Editing an antibody Fv against a Camellia sinensis S-protein homolog

The target is an S-protein homolog from Camellia sinensis: MKKSFIPLVILTFHLLCSTTMSGLFPSYWVYIINNLPANSNSLQVHCQSKDDDLGMRTLQTNQEFNWFFRVNLIGTTLFFCHFYWNTKDISFAVYDSRLDSYCSTALQDNYCYWSVRADGFYISNDEMTWIEINNWPS

The starting Fv, numbered sequentially along each chain, is: VH: QVQLVQSGAEVKKPGASVKVSCKAFGYTFTGYRIHWVRQAPGQGLEWVGWINPDNGQTNYAQKFQGRVTMTRDTSISTAYMELSRLRSDDTAVYYCARRVSPLRPLDIWGQGTMVTVSS VL: DIQMTQSPSSVSASVGDRVTIACRASESIYKKLNWYQQRPGKAPQLLIYAADKLQSGVPSRFSGSGSGTDFTLTINSLQPEDFATYYCQQSIQNSTTFGGGTKLEIK

Backbone model:
């Protein structure tokens, strides 16, 4: 077997990783915003990925929390959150590659703003145009 | 020519209320939050709160909770801030400013409205 | 709330000088830091956003730097119109806060 195939593949992979780390691995901010009515109970949210547990957060009306990440090489980065409000709960992905078009910006970083409302869950990249993605269970 | 134009100066007695207006020109009023920021004479900037003109949602600084009410009239592209039970230390210039997301700077400011509270 | 601390509270300088103004956040705000210039008797104006990006129309003698908790505004070759008060502001939260301001005076 020719030794040049294996070293060349390894060298090519290292060069691709080195030259593309900042350019091909888009960065994201995710914000979870409590936009529930002021006279309601607080929102509890537990967000995590495979490797990171962001912990349980209790948000009063208009409070928020956020985090920053870069997507992985394979495009399998996933963050999901479990939302609790009153007697209702729901869990879904707040980031995965299918949400990229909702979060993309012309800036260095992309933004997934999530507005948690009594009538559903809305995503935006500019906090101006909101698209409903999910609803609370009946 | 994007701008915010505020109502004129007000002189009030302690215990009264004041309502300041902020009219938007040259952009889509409902697309941007309006912040209110005040500045007492010789002092720094103090955040009062914001309103989302699209749905009327507000967020007030803890210090003003219970005394401030922010509203808007989208038909005339105007935001309002009302401060009640005025006292002498509410004497300040009150500014409105537009917030631009996603980075959230305040890129356009009104000219300010002087509110004087004196007995 | 995230507290923003500016230093110095005032600085005296001459035209042509290089001036630095510091701003410190009580916890990490990454690069979510904005700078405003307020000339006497005028409303504040956005100068720098995202720690180091100049607003449209701002002269290149202004620059910002920093990340996390420590930030700096620098004016290279001070001009007469730069004598003003400068404020930093965190924009990472909905409930934004300002620094106490730095007054830049002519020597």
């Amino acid at each position: 077997m020719k030794k040049s195939f294996i070293p060349l593949v390894i060298l090519t992979f290292h060069l691709l990783c080195s030259t593309t780390m900042s350019g091909l691995f888009p960065s994201y901010w995710v914000y979870i915003i409590n936009n529930l009515p002021a006279n309601s109970n607080s929102l509890q949210v537990h967000c995590q990925s495979k490797d990171d547990d962001l912990g349980m957060r209790t948000l009063q009306t208009n409070q928020e929390f956020n985090w920053f990440f870069r997507v992985n090489l394979i495009g399998t980065t996933l963050f999901f959150c479990h939302f609790y409000w009153n007697t209702k709960d729901i869990s879904f992905a707040v980031y995965d590659s299918r949400l990229d078009s909702y979060c993309s910006t012309a800036l260095q970083d992309n933004y997934c703003y999530w507005s948690v409302r009594a009538d559903g869950f809305y995503i935006s990249n500019d906090e101006m145009t909101w698209i409903e993605i999910n609803n609370w269970p009946s | 020519q994007v701008q915010l134009v505020q109502s004129g100066a007000e002189v009030k007695k302690p215990g009264a209320s004041v309502k300041v207006s902020c009219k938007a020109f040259g952009y889509t009023f409902t697309g941007y939050r309006i912040h209110w920021v005040r500045q007492a004479p010789g002092q720094g900037l103090e955040w009062v709160g914001w309103i989302n003109p699209d749905n009327g949602q507000t967020n007030y600084a803890q210090k003003f909770q219970g005394r401030v009410t922010m509203t808007r009239d989208t038909s005339i592209s105007t935001a309002y801030m009302e401060l009640s039970r005025l006292r002498s230390d509410d004497t300040a210039v009150y500014y409105c400013a537009r917030r631009v997301s996603p980075l959230r700077p305040l890129d356009i400011w009104g000219q300010g409205t002087m509110v004087t509270v004196s007995s | 709330d995230i507290q923003m601390t500016q230093s110095p509270s005032s600085v005296s300088a001459s035209v042509g000088d290089r001036v630095t103004i510091a701003c410190r956040a009580s916890e990490s705000i990454y690069k979510k830091l904005n700078w405003y210039q307020q000339r006497p008797g005028k409303a504040p104006q956005l100068l720098i956003y995202a720690a180091d990006k100049l607003q449209s129309g701002v002269p290149s003698r202004f620059s910002g730097s920093g990340s996390g908790t420590d930030f700096t505004l620098t004016i290279n070759s001070l001009q007469p119109e730069d004598f003003a008060t400068y404020y930093c502001q965190q924009s990472i939260q909905n409930s934004t806060t300002f620094g106490g301001g730095t007054k830049l005076e002519i020597k």

All structures and outcomes here are computed predictions, and experiments might show otherwise.

(1) With arginine in place of heavy-chain Thr58, threonine in place of heavy-chain Pro102 and leucine in place of light-chain Asn94, the binder is predicted to grip the target far worse. In the starting design, Pro102 rests against target Leu107, Tyr111 and Tyr113, Thr58 makes a backbone hydrogen bond to target Asn62, and Asn94 hydrogen-bonds to target Asn62 and Glu64. The mutant cannot be placed reliably, so its contacts are unknown. The starting design stays.

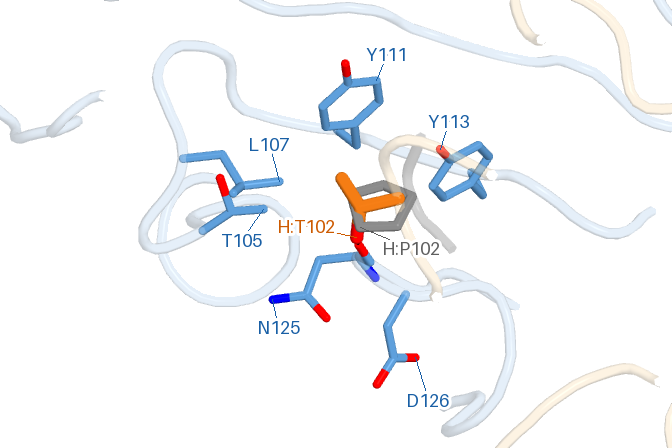
Threonine in place of heavy-chain Pro102, with the old side chain gray, the new one orange, and target residues, including Leu107, Tyr111 and Tyr113, blue. Here and below, any dashes link polar atoms that lie close in one sampled model; only those that persist from model to model count as bonds in the text.

(2) The mutant with lysine in place of heavy-chain Arg33 and tryptophan in place of heavy-chain Asn59 is modelled to engage the target far less strongly than the starting design. Lys33 lies against target Met128 and lacks arginine's salt bridge to target Glu127. Trp59 adds target Ile33 to its contact with Asn62, but the binder shifts, perhaps to accommodate the ring, and heavy-chain Gln57 loses contacts with target Asn35. Neither edit is kept.

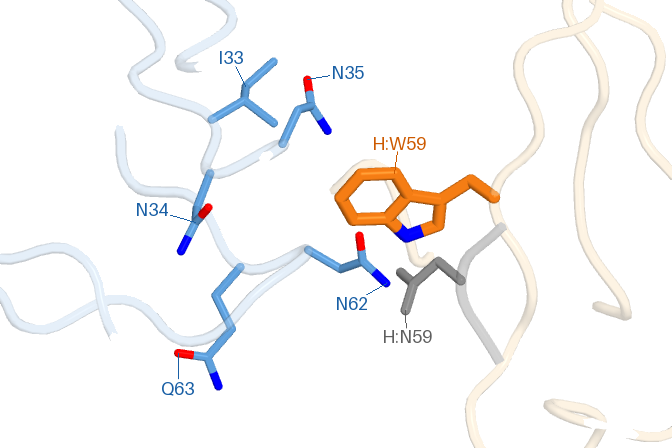
Tryptophan in place of heavy-chain Asn59, near target Ile33, Asn35 and Asn62.

(3) Asparagine in place of heavy-chain Ser101 and isoleucine in place of heavy-chain Leu103 are expected to leave the binder binding less tightly. Asn101 still meets target Asp126 but gives up serine's packing and hydrogen bond with target Glu127. Isoleucine, which branches nearer the backbone, only grazes target Leu107 and Tyr111, where leucine packs. Contacts with target Asn35 and Asn62 are also lost, and the starting design stays.

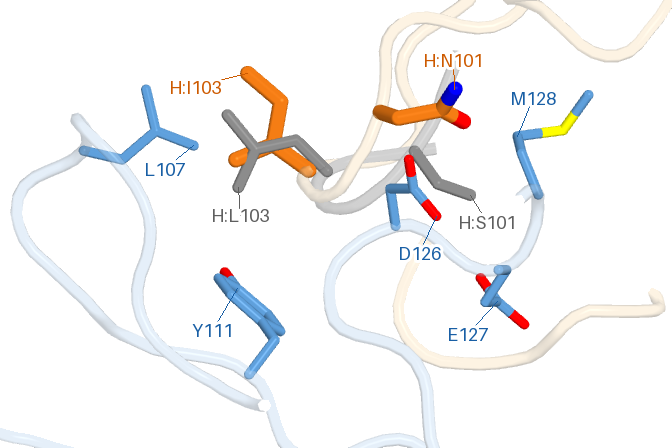
Asparagine in place of heavy-chain Ser101 and isoleucine in place of heavy-chain Leu103, near target Leu107, Tyr111, Asp126 and Glu127.

(4) With histidine in place of heavy-chain Arg104, valine in place of light-chain Ile92 and proline in place of light-chain Asn94, the predicted grip is far worse. Arg104 forms salt bridges to both target Glu64 and Glu127, which a shorter, mostly neutral histidine is unlikely to match. Ile92 contacts target Tyr31 and Asn66, and proline lacks Asn94's hydrogen-bond donors. No dependable structure emerges to separate these effects, and the edits are dropped.

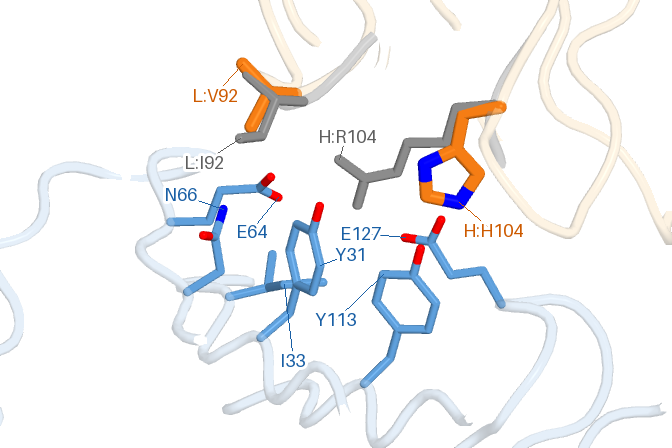
Histidine in place of heavy-chain Arg104 and valine in place of light-chain Ile92, overlaid on the earlier pose near target Tyr31, Glu64, Asn66 and Glu127.

(5) The mutant with arginine in place of heavy-chain Gly31 and glycine in place of heavy-chain Arg104 is computed to engage far less strongly and is set aside. Gly31 only brushes target Met128, whereas glycine at 104 removes the side chain linking two target glutamates. That loss is a plausible cause, though the mutant's position on the target is uncertain.

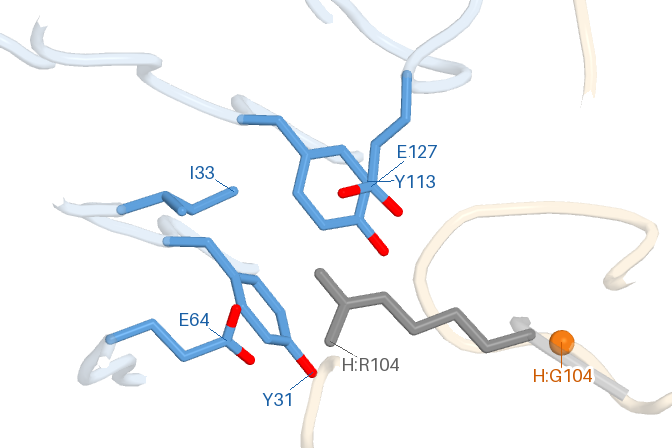
Glycine in place of heavy-chain Arg104, overlaid on the earlier pose near target Tyr31, Glu64 and Glu127.

(6) Glutamate in place of heavy-chain Leu103, tyrosine in place of light-chain Lys31 and asparagine in place of light-chain Gln93 are predicted to tighten binding. Lys31 has no stable partner, but the tyrosine packs against target Trp29 and Asp109 and hydrogen-bonds to both and to target Tyr111. Light-chain Lys53 also gains a hydrogen bond to target Gln108. Glu103 keeps target Leu107 while losing Tyr111, and Asn93, like glutamine, hardly reaches target Glu64. The tyrosine's ring and hydroxyl seem suited to this aromatic and polar patch, although its effect is not isolated. This mutant becomes the best design so far.

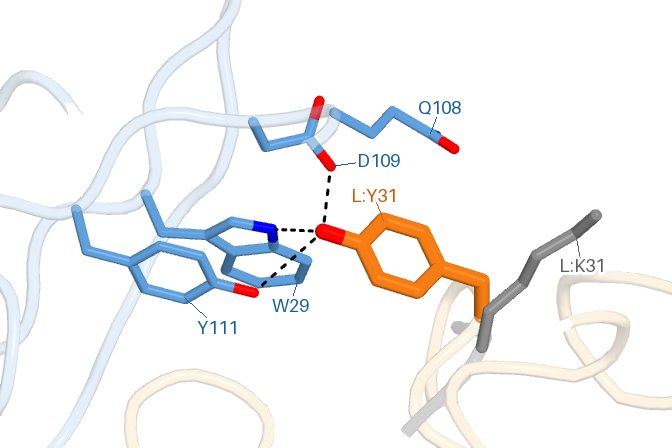
Tyrosine in place of light-chain Lys31, near target Trp29, Gln108, Asp109 and Tyr111.

(7) With lysine in place of heavy-chain Arg33 and tyrosine in place of heavy-chain Pro105, the modelled binder grips the target better. Arg33 by now only skims target Glu127, whereas lysine forms a salt bridge there and lies against target Met128. Tyr105, like proline, makes no lasting contact, but may alter its loop: heavy-chain Ser101 moves its hydrogen bond from target Glu127 to the backbone of Asp126. Lys33 also appears in mutant 2, so its value probably depends on its surroundings. Both edits are carried forward.

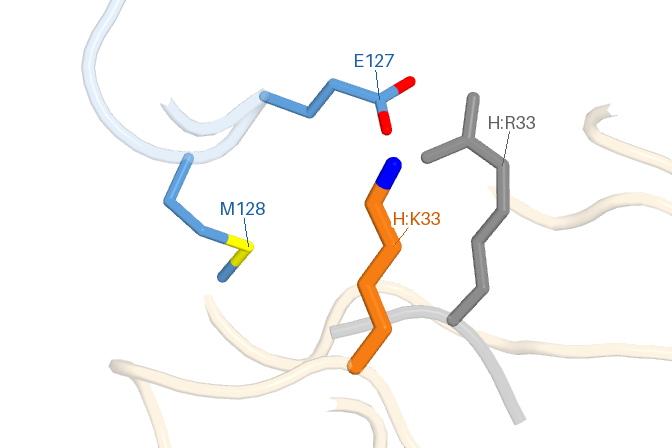
Lysine in place of heavy-chain Arg33, near target Glu127 and Met128.

(8) The mutant with leucine in place of heavy-chain Thr58 and phenylalanine in place of heavy-chain Arg99 is predicted to engage about as strongly as the best design so far. Position 58 only brushes target Asn62 with either residue. Phe99 loses the salt bridge to target Glu127, but heavy-chain Ser101 regains its hydrogen bond to that glutamate, which may compensate. Neither edit is kept.

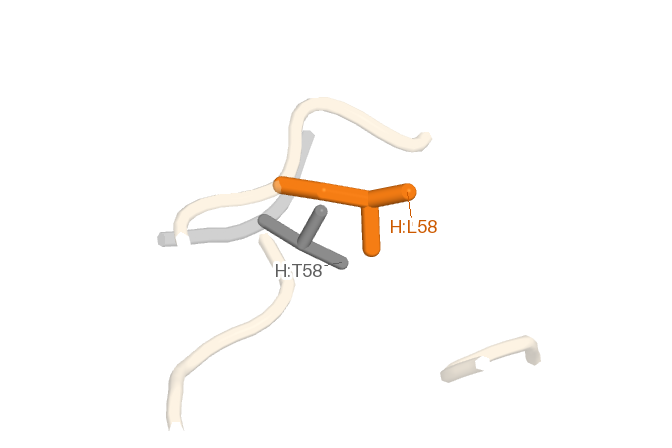
Leucine in place of heavy-chain Thr58, with no target residue close enough to be drawn.

(9) Arginine in place of heavy-chain Lys33 and threonine in place of heavy-chain Ser101 are expected to leave binding about as tight. Arg33 keeps the salt bridge to target Glu127 and adds packing and a hydrogen bond to its backbone, but lets go of target Met128. Threonine, which shares serine's hydroxyl, reproduces the contacts with target Asp126. The exchange appears even and is not adopted.

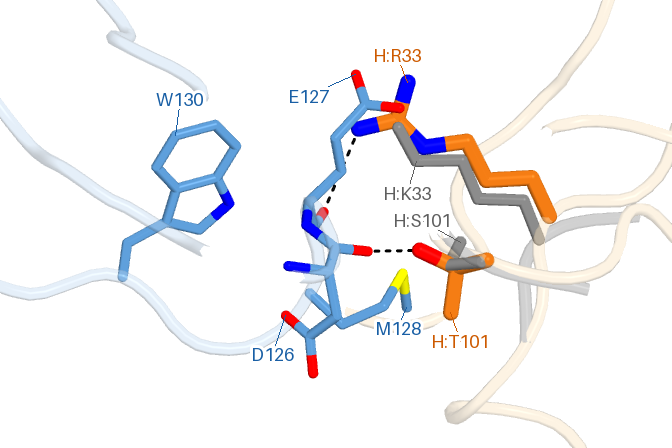
Arginine in place of heavy-chain Lys33 and threonine in place of heavy-chain Ser101, near target Asp126, Glu127 and Met128.

(10) With histidine in place of heavy-chain Ser101, serine in place of heavy-chain Arg104 and arginine in place of light-chain Lys32, the computed grip is far worse. The short Ser104 loses both salt bridges and the packing against target Tyr31 and Tyr113. Arg32 keeps target Trp29 but trades Tyr111 for a hydrogen bond to target Tyr31. His101 gains target Met128 while losing the hydrogen bond to Asp126. The missing charge at 104 is again a likely contributor, and the edits are dropped.

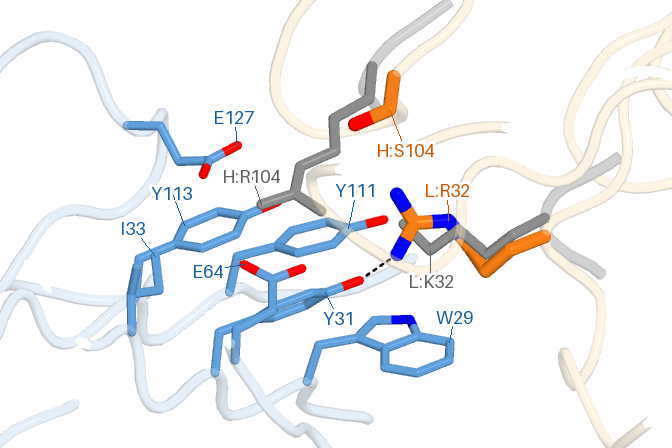
Arginine in place of light-chain Lys32 and serine in place of heavy-chain Arg104, near target Trp29, Tyr31, Glu64, Tyr111 and Glu127.

(11) The mutant with asparagine in place of heavy-chain Ser101 and glutamine in place of light-chain Asn94 is modelled to engage more strongly than the best design so far. Glutamine, one methylene longer, keeps the contacts with target Glu64 and hydrogen-bonds to the backbone of target Asn62, which Asn94 by now no longer does. Asn101 exchanges the hydrogen bond to target Asp126 for packing against Met128, and light-chain Ile92 gains packing against target Asn66. Since Asn101 also occurs in mutant 3, the glutamine may matter more, though the backgrounds differ. Both edits are carried forward.

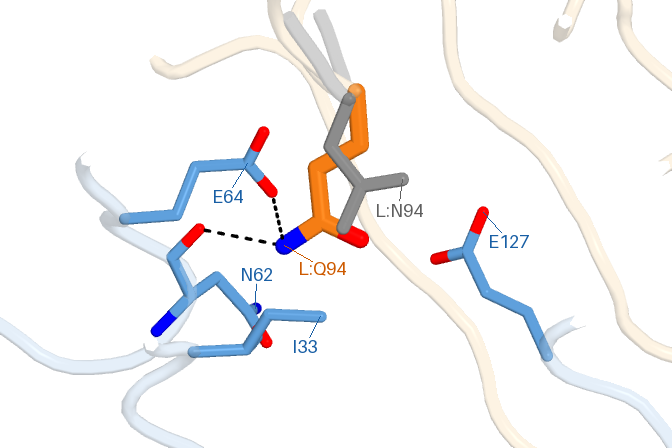
Glutamine in place of light-chain Asn94, near target Ile33, Asn62 and Glu64.

(12) Leucine in place of heavy-chain Asn59 and tyrosine in place of light-chain Ile92 leave predicted binding about as tight. Leucine rests against target Asn62 as asparagine does. Tyr92 retains the packing against target Trp29 and Asn66 and the backbone hydrogen bond to target Tyr31. Its extra hydrogen bond to Asn66 brings no evident gain, perhaps because it merely replaces one to water. Neither edit is kept.

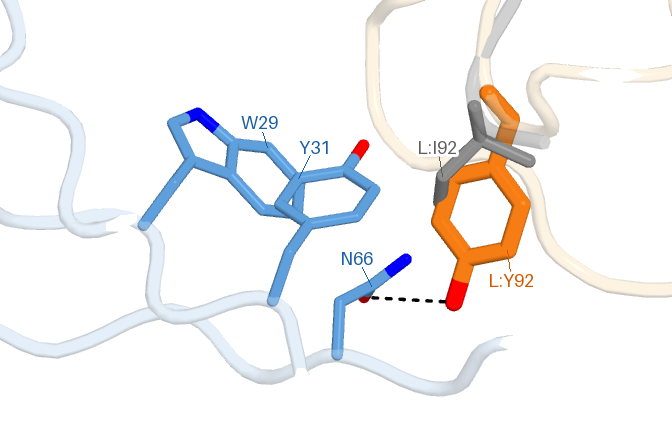
Tyrosine in place of light-chain Ile92, near target Trp29, Tyr31 and Asn66.

(13) With glutamine in place of heavy-chain Thr30 and valine in place of light-chain Tyr31, the binder is expected to grip the target worse. Position 30 only grazes target Met128 either way. Valine, short and without a hydroxyl, loses tyrosine's packing and hydrogen bonds with target Trp29 and Asp109, which probably explains the decline. The best design so far stays.

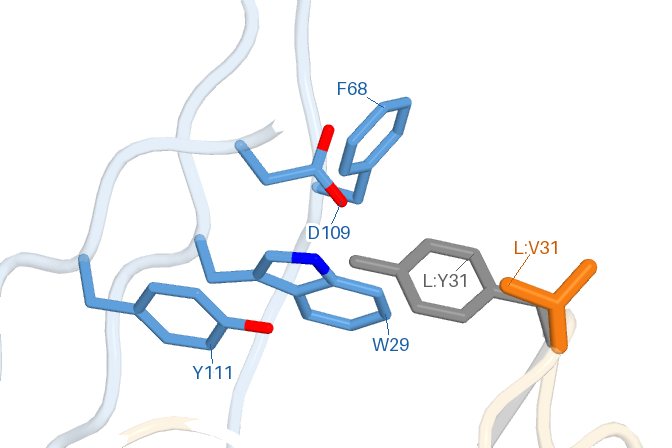
Valine in place of light-chain Tyr31, near target Trp29, Phe68, Asp109 and Tyr111.

(14) The mutant with lysine in place of heavy-chain Arg99 and arginine in place of light-chain Tyr31 is computed to engage far less strongly and is discarded. Lys99 keeps the charge but not the salt bridge to target Glu127. Arg31 finds no stable partner, even with target Asp109 nearby. Mutant 8 tolerates losing the Arg99 bridge, so the missing tyrosine is the stronger suspect, though the two losses may add up.

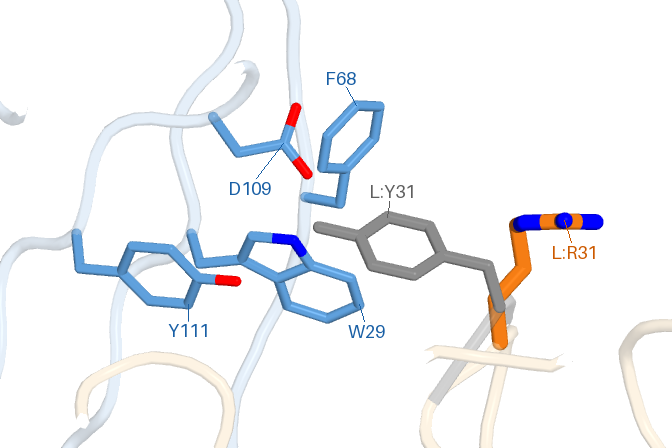
Arginine in place of light-chain Tyr31, near target Trp29, Phe68, Asp109 and Tyr111.

(15) Lysine in place of heavy-chain Asn52, leucine in place of heavy-chain Asn101 and histidine in place of light-chain Lys32 are predicted to loosen binding greatly. Before the edits, both asparagines lie against target Met128, while Lys32 packs against target Trp29 and Tyr111 and hydrogen-bonds to the latter. The modelled complex is too uncertain to show which change matters, and none is kept.

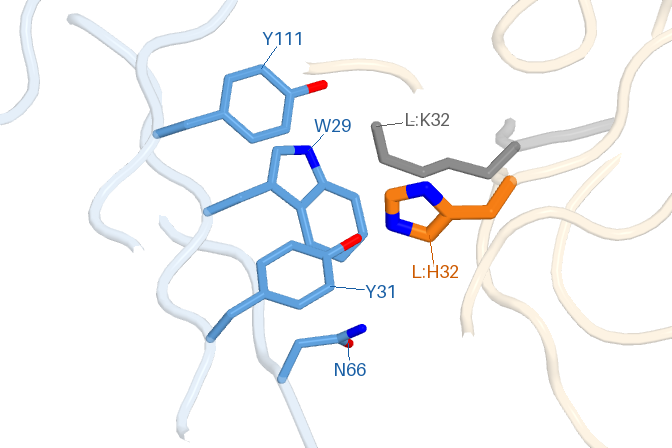
Histidine in place of light-chain Lys32, near target Trp29, Tyr31, Asn66 and Tyr111.

(16) With leucine in place of heavy-chain Pro102, valine in place of light-chain Lys32 and asparagine in place of light-chain Gln94, the modelled grip is far worse. Leu102 reaches target Thr105 and Asp126 and keeps the backbone hydrogen bond to target Tyr113, but no longer packs against that residue. Val32 loses target Tyr111, and Asn94 loses a side-chain hydrogen bond to target Glu64. The new contacts apparently cannot offset these losses, and the edits are dropped.

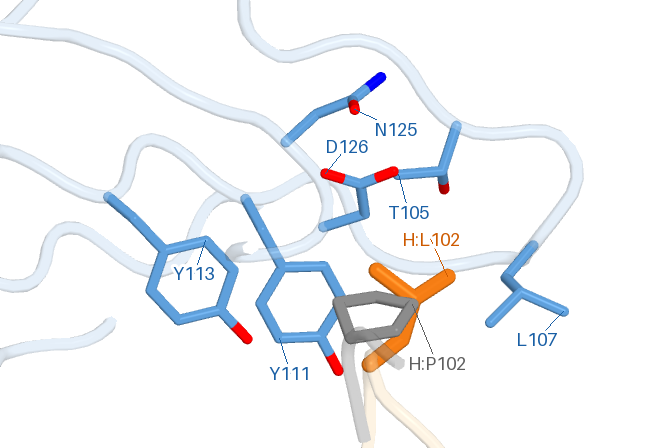
Leucine in place of heavy-chain Pro102, near target Thr105, Leu107, Tyr111, Tyr113 and Asp126.

(17) The mutant with lysine in place of heavy-chain Arg104 and tyrosine in place of light-chain Ile92 is predicted to engage far less strongly than the best design so far. Lys104 keeps the salt bridge to target Glu127, loses the one to Glu64, and packs against target Tyr113 instead of Tyr31. Light-chain Lys32 also stops packing against target Tyr111. Tyr92 makes the same contacts as in mutant 12, where it is tolerated, which points to the lysine: spanning both glutamates seems to require arginine's broad guanidinium group. Neither edit is kept.

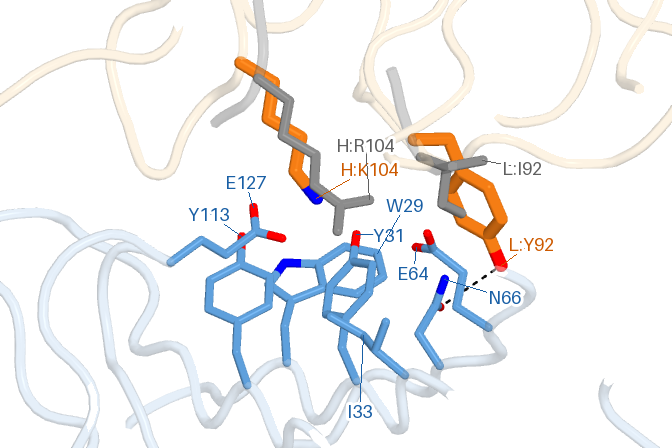
Tyrosine in place of light-chain Ile92 and lysine in place of heavy-chain Arg104, near target Tyr31, Glu64, Asn66, Tyr113 and Glu127.

The best design overall is mutant 11, which has a confidently modelled interface and is predicted to bind far better than the start. It carries heavy-chain Lys33, Asn101, Glu103 and Tyr105 and light-chain Tyr31, Asn93 and Gln94: VH: QVQLVQSGAEVKKPGASVKVSCKAFGYTFTGYKIHWVRQAPGQGLEWVGWINPDNGQTNYAQKFQGRVTMTRDTSISTAYMELSRLRSDDTAVYYCARRVNPERYLDIWGQGTMVTVSS VL: DIQMTQSPSSVSASVGDRVTIACRASESIYYKLNWYQQRPGKAPQLLIYAADKLQSGVPSRFSGSGSGTDFTLTINSLQPEDFATYYCQQSINQSTTFGGGTKLEIK

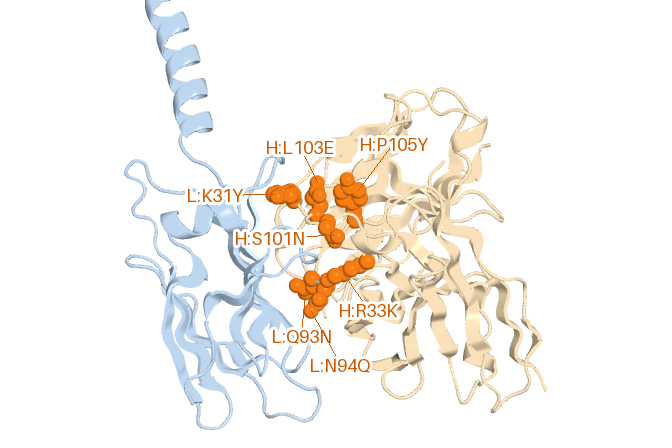
The whole final complex, with the target pale blue, the binder pale orange, and side chains that differ from the start as orange spheres.

The predictions favor positive charge facing the target's glutamates, above all arginine at heavy-chain 104 between Glu64 and Glu127, supported by lysine or arginine at heavy-chain 33. Against the target's aromatic residues they favor proline at heavy-chain 102 for Tyr111 and Tyr113, lysine at light-chain 32 for Trp29 and Tyr111, and tyrosine at light-chain 31 for Trp29 and nearby Asp109. They also favor two amides: glutamine at light-chain 94, reaching target Asn62 and Glu64, paired with asparagine at heavy-chain 101 beside target Asp126 and Met128.

There appears to be room for leucine at heavy-chain 58 or 59, phenylalanine at heavy-chain 99 and tyrosine at light-chain 92. Because every mutant combines edits, these assignments are inferences. The predictions argue most consistently against replacing heavy-chain Arg104 or Pro102, or light-chain Tyr31 or Lys32, even where the substitute keeps the same charge.